# Edits to a minibinder against a Micromonospora BON domain protein

The target is a BON domain-containing protein from Micromonospora.

Target sequence: MTYPWFFPHEFPSLFETRPTSEDARLACRLLDRMQRDPLLRHERICIEVQNRVVILDGVVSSAEVSAAAHDRAWSTPGVHDVNNRLRASAD

Starting binder: SALPPGGYFPIAYLKPDGSPRAVHAPRGTLTEAEFEAIYREIREVSPAMAERARAFFRRDRREVREEARRRAQ

Backbone model:
């Protein structure tokens, strides 16, 4: 189990649920790609996908991280647009 | 029929000390307790996205209730 879809340890009835919409599958693909990226995998990023538009939100450690997340989103198959709302913590 | 867009909860989040999570629930199956747990997780990453998640949850519950009422007619 690489990706629990919901809170499987608290809600076992959802543990085996698989994403069935294109937006849900796209969100899962992007999340997997971010977790595999050394620049992104330790960051706090929220992803929303609707009608193949990706919204990224959160506070990340640097502008470089924000740009990497943006590029990763655009490179994910099926994405039509990216709205990057990530902010860098400047520290 | 095709799955309505509002029937999915297409929000995922990445946290540094846990497994990444995608929230995906069939329409009308997410309980209030389950949603509250998800809401707390999302809020730690993005309060704005947590409010969007709440709007999705409320819309989903309303739509399922309306469909059930319509079918009973």
């Amino acid at each position: 189990m690489t990706y629990p879809w919901f809170f499987p340890h608290e809600f076992p009835s959802l543990f085996e649920t698989r994403p069935t919409s294109e937006d849900a599958r796209l969100a899962c693909r992007l999340l997997d790609r971010m977790q595999r990226d050394p620049l992104l995998r330790h960051e706090r990023i929220c992803i929303e996908v609707q009608n193949r538009v990706v919204i990224l939100d959160g506070v990340v450690s640097s502008a470089e991280v924000s740009a990497a997340a943006h590029d990763r989103a655009w490179s994910t198959p099926g994405v039509h647009d990216v709205n990057n709302r990530l902010r860098a913590s400047a520290d | 029929s095709a799955l309505p867009p509002g029937g999915y909860f297409p929000i995922a989040y990445l946290k540094p000390d846990g497994s990444p999570r995608a929230v995906h629930a069939p329409r009308g199956t997410l309980t209030e307790a389950e949603f509250e747990a998800i809401y707390r997780e999302i809020r730690e990453v993005s309060p704005a996205m947590a409010e969007r998640a709440r709007a999705f949850f409320r819309r989903d519950r309303r739509e399922v209730r309306e469909e059930a009422r319509r079918r009973a007619q």

All structures and outcomes here were predicted computationally, without experimental testing.

## A37E and F56Y

The first candidate, A37E with F56Y, was predicted to leave the complex about as stable as before and was set aside. Binder A37 had touched target F11, and F56 had lain against target E48 and Q50. In a shifted pose neither replacement held a steady contact, suggesting that the old contacts were dispensable or compensated for.

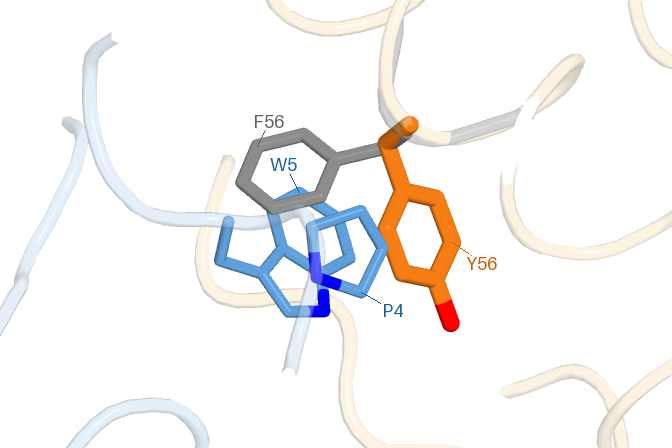
F56Y near target P4 and W5, with the old side chain gray, the new one orange and target residues blue. The close-ups each come from a single predicted structure, whose polar contacts are dashed; the text counts only contacts that most of the models share.

## G7E and Y13W

Together, G7E and Y13W were predicted to stabilize the complex, giving a new best design so far. Binder loop position 7 had no steady contact before or after, while W13, on the first strand, packed against target C46 as tyrosine had. The pose moved and binder G18 gained a backbone hydrogen bond to target Q35, but neither edit could be credited alone.

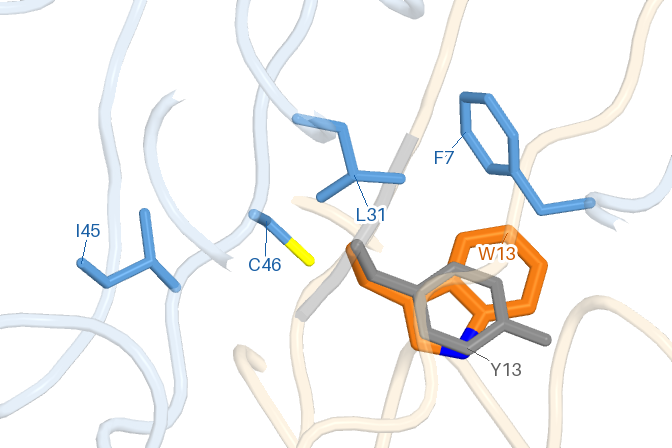
Y13W with target F7, L31, I45 and C46.

## L14R

L14R was predicted to destabilize the complex and was dropped. The leucine had packed against target L31, Q35 and R41 and paired its backbone with target I45. Arginine instead hydrogen-bonded to target Q35 and the backbone of R41 and E43, which probably could not repay the lost packing and strand pairing.

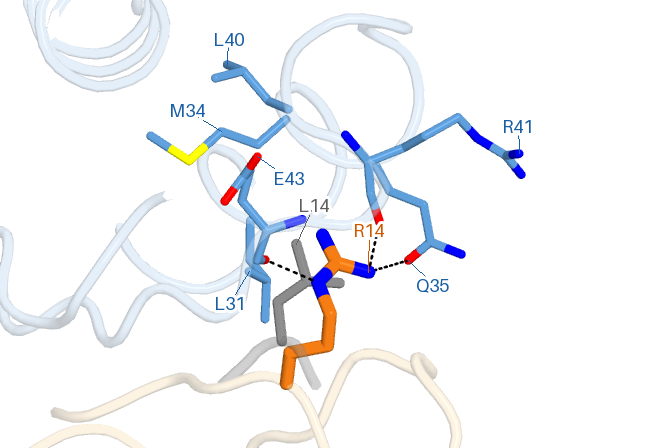
L14R with target L31, M34, Q35, L40, R41 and E43.

## P20G and H24I

The candidate with P20G and H24I was predicted to stabilize the complex and became the best design so far. On the binder's second strand, G20 gave up most of proline's contact with target L31 and Q35. I24 packed against target C28, whereas histidine had only grazed the target. A nonpolar side chain plausibly suited that helix face, though the edits were not separated.

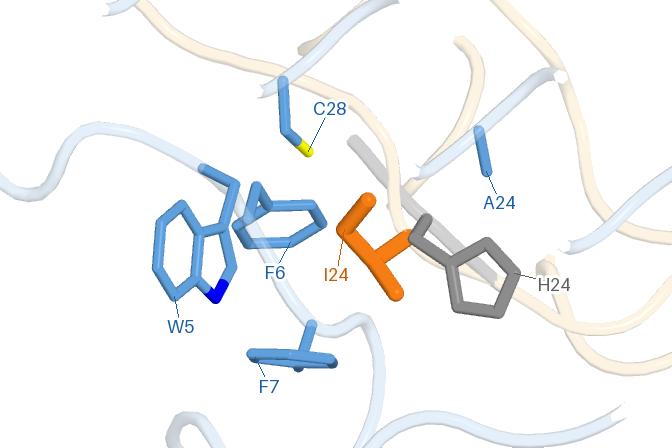
H24I with target W5, F6, F7, A24 and C28.

## G20P and I24D

Combining G20P with I24D was predicted to destabilize the complex, so neither was kept. Proline regained its packing on target L31 and Q35, but aspartate lost target C28. Placing a charge where a nonpolar contact had been may have been costly.

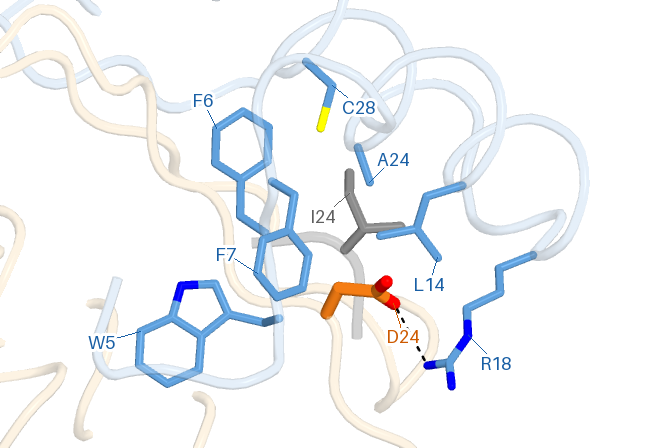
I24D with target residues including R18, A24 and C28.

## I42L and S46D

I42L and S46D brought a large predicted destabilization and were discarded. Binder I42 had only brushed target C46, but S46 had hydrogen-bonded to target D57. Neither replacement held a steady contact. Aspartate would be expected to repel D57, making S46D the likelier cause.

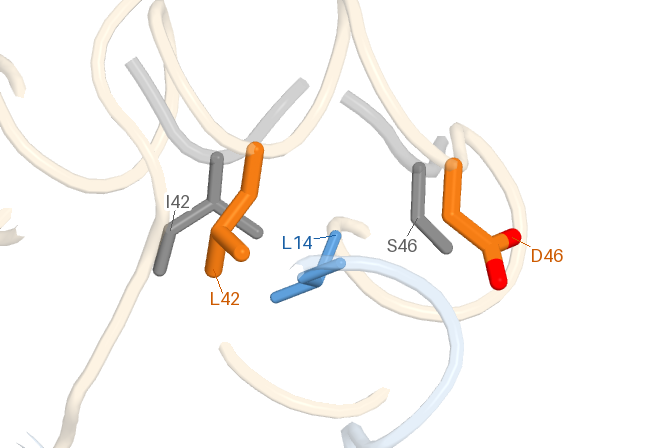
S46D and I42L, with target L14 drawn.

## G18S and S46T

The pair G18S and S46T was predicted to destabilize the complex severely and was abandoned. No reliable binding arrangement emerged. Threonine's extra methyl might have crowded serine's site at target D57, or binder position 18, near target Q35, might have needed glycine's flexibility.

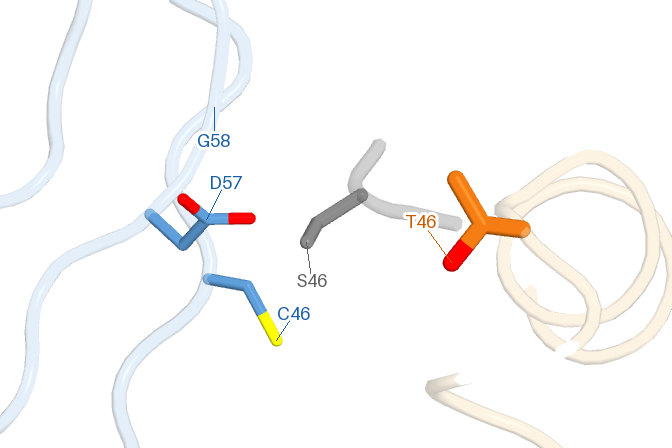
S46T laid onto the earlier pose, beside target C46, D57 and G58.

## P16A

P16A made little difference to predicted stability and was not adopted. Alanine in this binder loop kept the backbone hydrogen bond to target H42 and the packing on R44, losing only the packing on H42. The proline ring therefore seemed inessential.

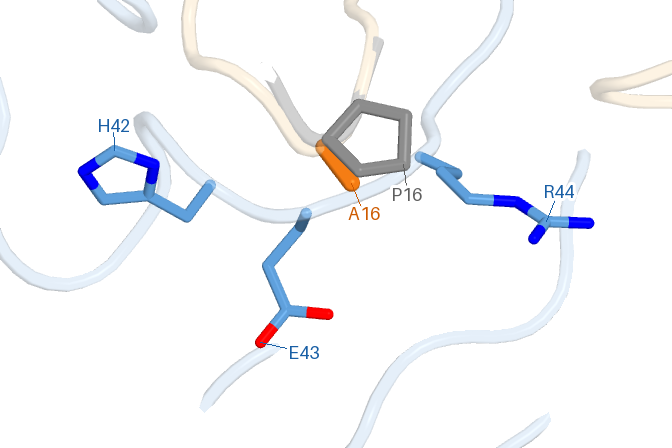
P16A with target H42, E43 and R44.

## A12F and A22W

With A12F and A22W, the complex was predicted to be destabilized, and both edits were dropped. Binder F12 kept its backbone pairing with target I47 but packed on A27 instead of L31. W22 added target W5 and L31 to alanine's contact with C28. The pose shifted, perhaps because the rings were too bulky against the target helix.

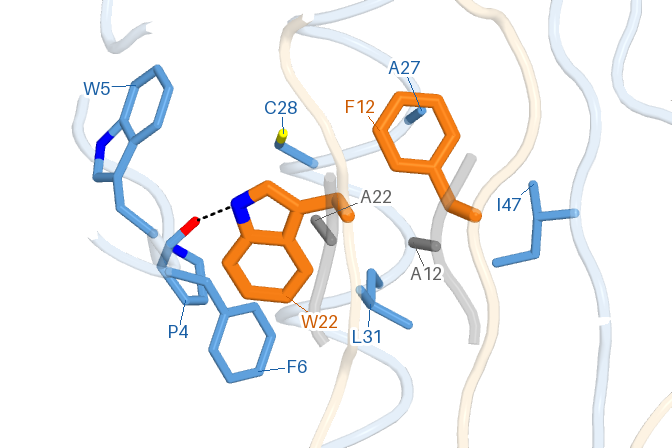
A12F and A22W with target residues including W5, A27, C28, L31 and I47.

## L3R and G20P

A predicted destabilization followed L3R with G20P, which were not retained. Binder position 3 had no steady contact either way, and proline again packed on target L31 and Q35. Both candidates that restored this proline fared worse, hinting that glycine suited the strand better, although each carried a second edit.

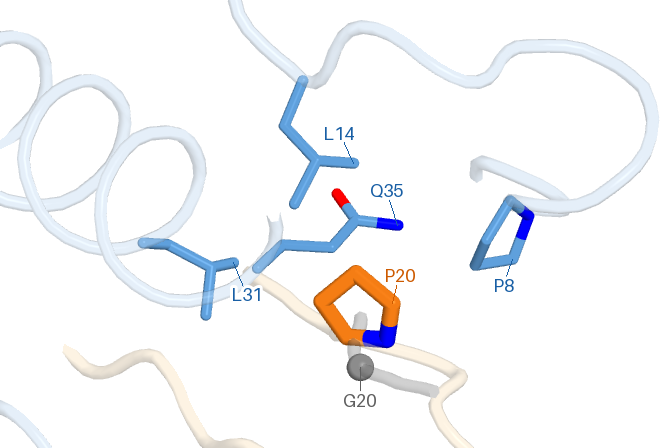
G20P with target P8, L14, L31 and Q35.

## F56R

F56R was predicted to stabilize the complex and was carried forward. On the binder's second helix, phenylalanine had rested against target E48 and Q50, whereas arginine formed a salt bridge with E48. A positive charge probably complemented this polar, acidic site better than an aromatic ring.

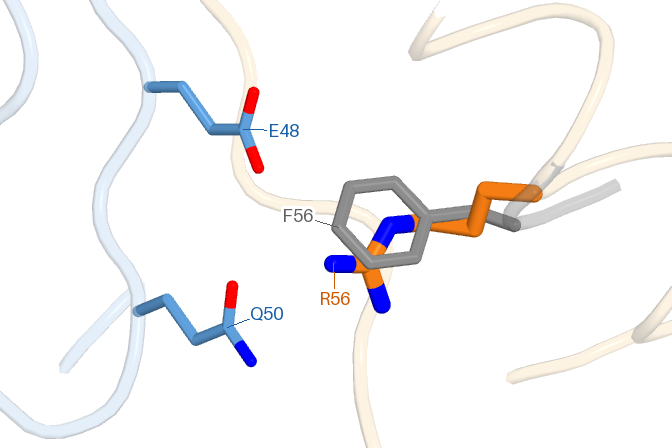
F56R with target E48 and Q50.

## Y8W and L14R

Y8W combined with L14R was predicted to destabilize the complex greatly and was discarded. Binder Y8 had packed on target S21, and L14 on target L31, M34, Q35, R41 and I45, but the candidate had no dependable pose. L14R had already been unfavorable alone, while tryptophan's share remained unclear.

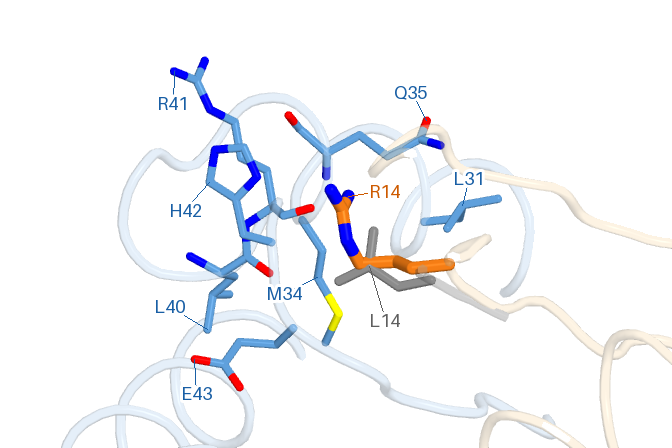
L14R laid onto the earlier pose, among target residues including L31, M34, Q35 and R41.

## P4I and P16T

The edits P4I and P16T were predicted to destabilize the complex and were left behind. Binder position 4 stayed without a steady partner, while T16 kept the packing on target R44 and made a backbone hydrogen bond to H42. The cost may have been indirect: the pose moved, binder L14 lost target M34 and I45, and binder I24 lost target C28.

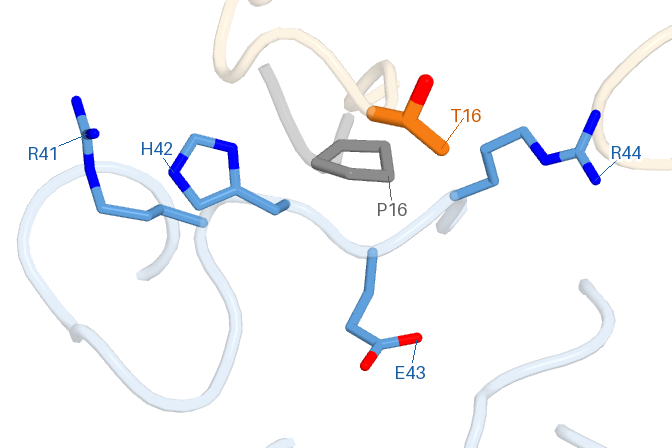
P16T with target R41, H42, E43 and R44.

## L14Y and A22R

L14Y with A22R was predicted to destabilize the complex, leaving the best design so far unchanged. Tyrosine kept leucine's contacts, reached target L40 and E43, and hydrogen-bonded to the L40 backbone. Arginine kept target C28 and added packing on L31 and a salt bridge with D32. These richer contacts did not explain the outcome.

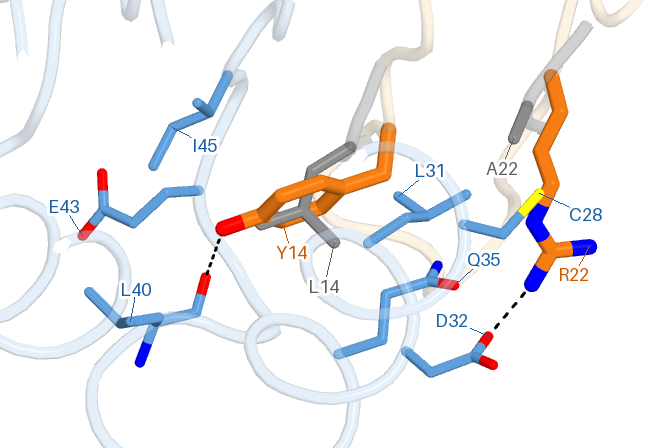
L14Y and A22R with target residues including C28, L31, D32 and L40.

## L14I

Predicted stability was essentially unchanged by L14I, and leucine stayed. Isoleucine preserved the packing on target L31 and M34 and the backbone pairing with I45, but lost the packing on Q35, R41 and I45. What it retained may have been the essential part of this site.

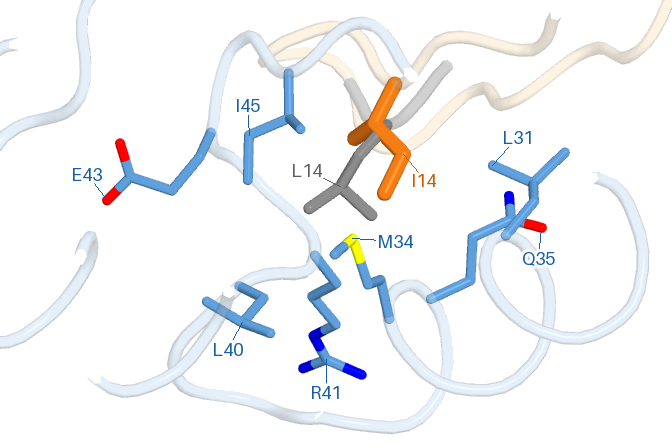
L14I with target residues including L31, M34, Q35 and I45.

## P10N

P10N was predicted to stabilize the complex and produced a new best design so far. Proline, on the binder's first strand, had packed on target D23 and V49. Asparagine packed on target A24 and A27 and maintained a hydrogen bond to the V49 backbone. Removing the rigid ring may have let the strands settle, as binder G18 gained backbone hydrogen bonds to target R41 and H42.

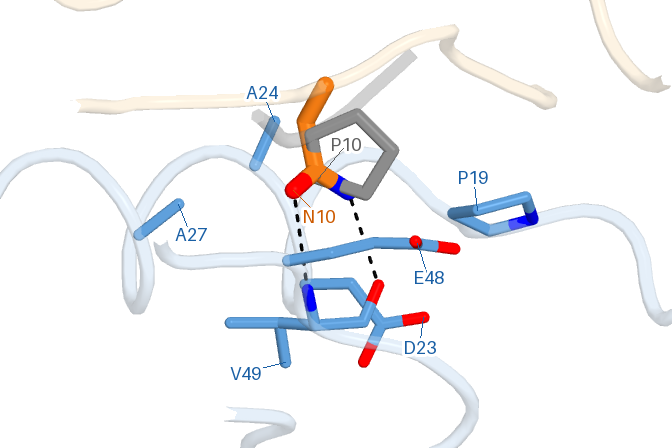
P10N with target P19, D23, A24, A27, E48 and V49.

## A12G and I42V

A12G and I42V were about neutral for predicted stability and were not taken up. Glycine lost alanine's contact with target L31 but kept the backbone pairing with I47, and valine, like isoleucine, only skimmed target C46. New backbone hydrogen bonds from binder K15 to target E43 and from binder G20 to target Q35 may have compensated.

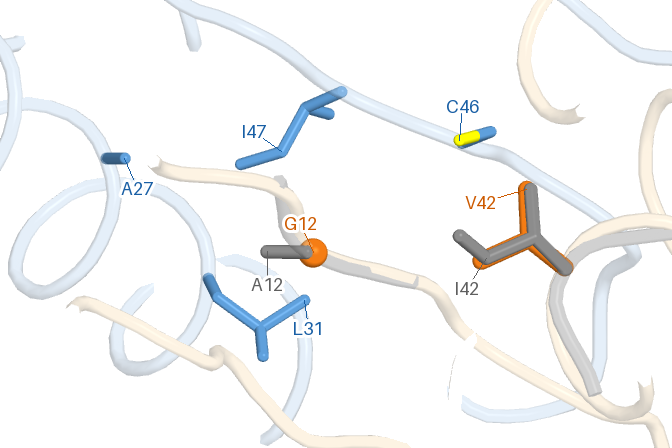
A12G and I42V with target A27, L31, C46 and I47.

## The final design

The best design overall carried G7E, P10N, Y13W, P20G, H24I and F56R. It was predicted to form a far more stable complex than the starting binder, with a confidently modelled interface.

Final binder: SALPPGEYFNIAWLKPDGSGRAVIAPRGTLTEAEFEAIYREIREVSPAMAERARARFRRDRREVREEARRRAQ

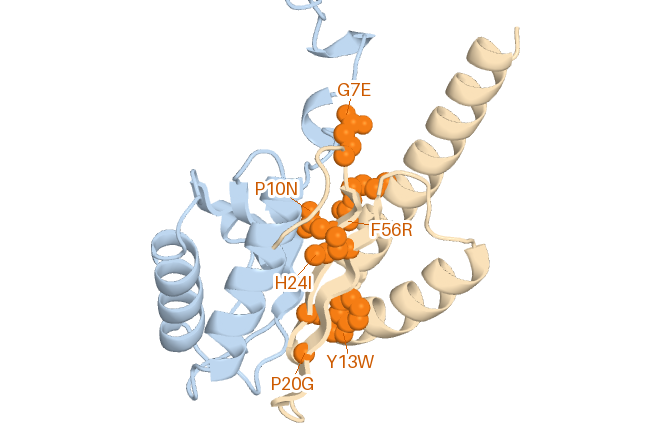
The final complex, with the target pale blue, the binder pale orange and the changed side chains as orange spheres.

## What this target wants from a binder

The predictions favored a binder strand hydrogen-bonded along the target's edge, with binder positions 10, 12 and 14 meeting target V49, I47 and I45. Asparagine improved on proline at 10, small residues were tolerated at 12, and leucine or isoleucine suited 14, against target L31 and M34. On the binder's second strand, they favored G20 together with a nonpolar I24 against target C28.

From the binder's helical side, the final model had V45 and M49 covering the target's strands around C46, and S46 hydrogen-bonding to target D57. Positive charge near target E48 was favored: R56 supplied the salt bridge when introduced, and R52 held it in the final model.

The clearest thing to avoid was arginine at binder position 14. Candidates that replaced binder S46, restored P20, put aspartate at 24 or enlarged A22 were also predicted to be less stable, though always alongside another edit. Extra contacts alone did not ensure a better prediction.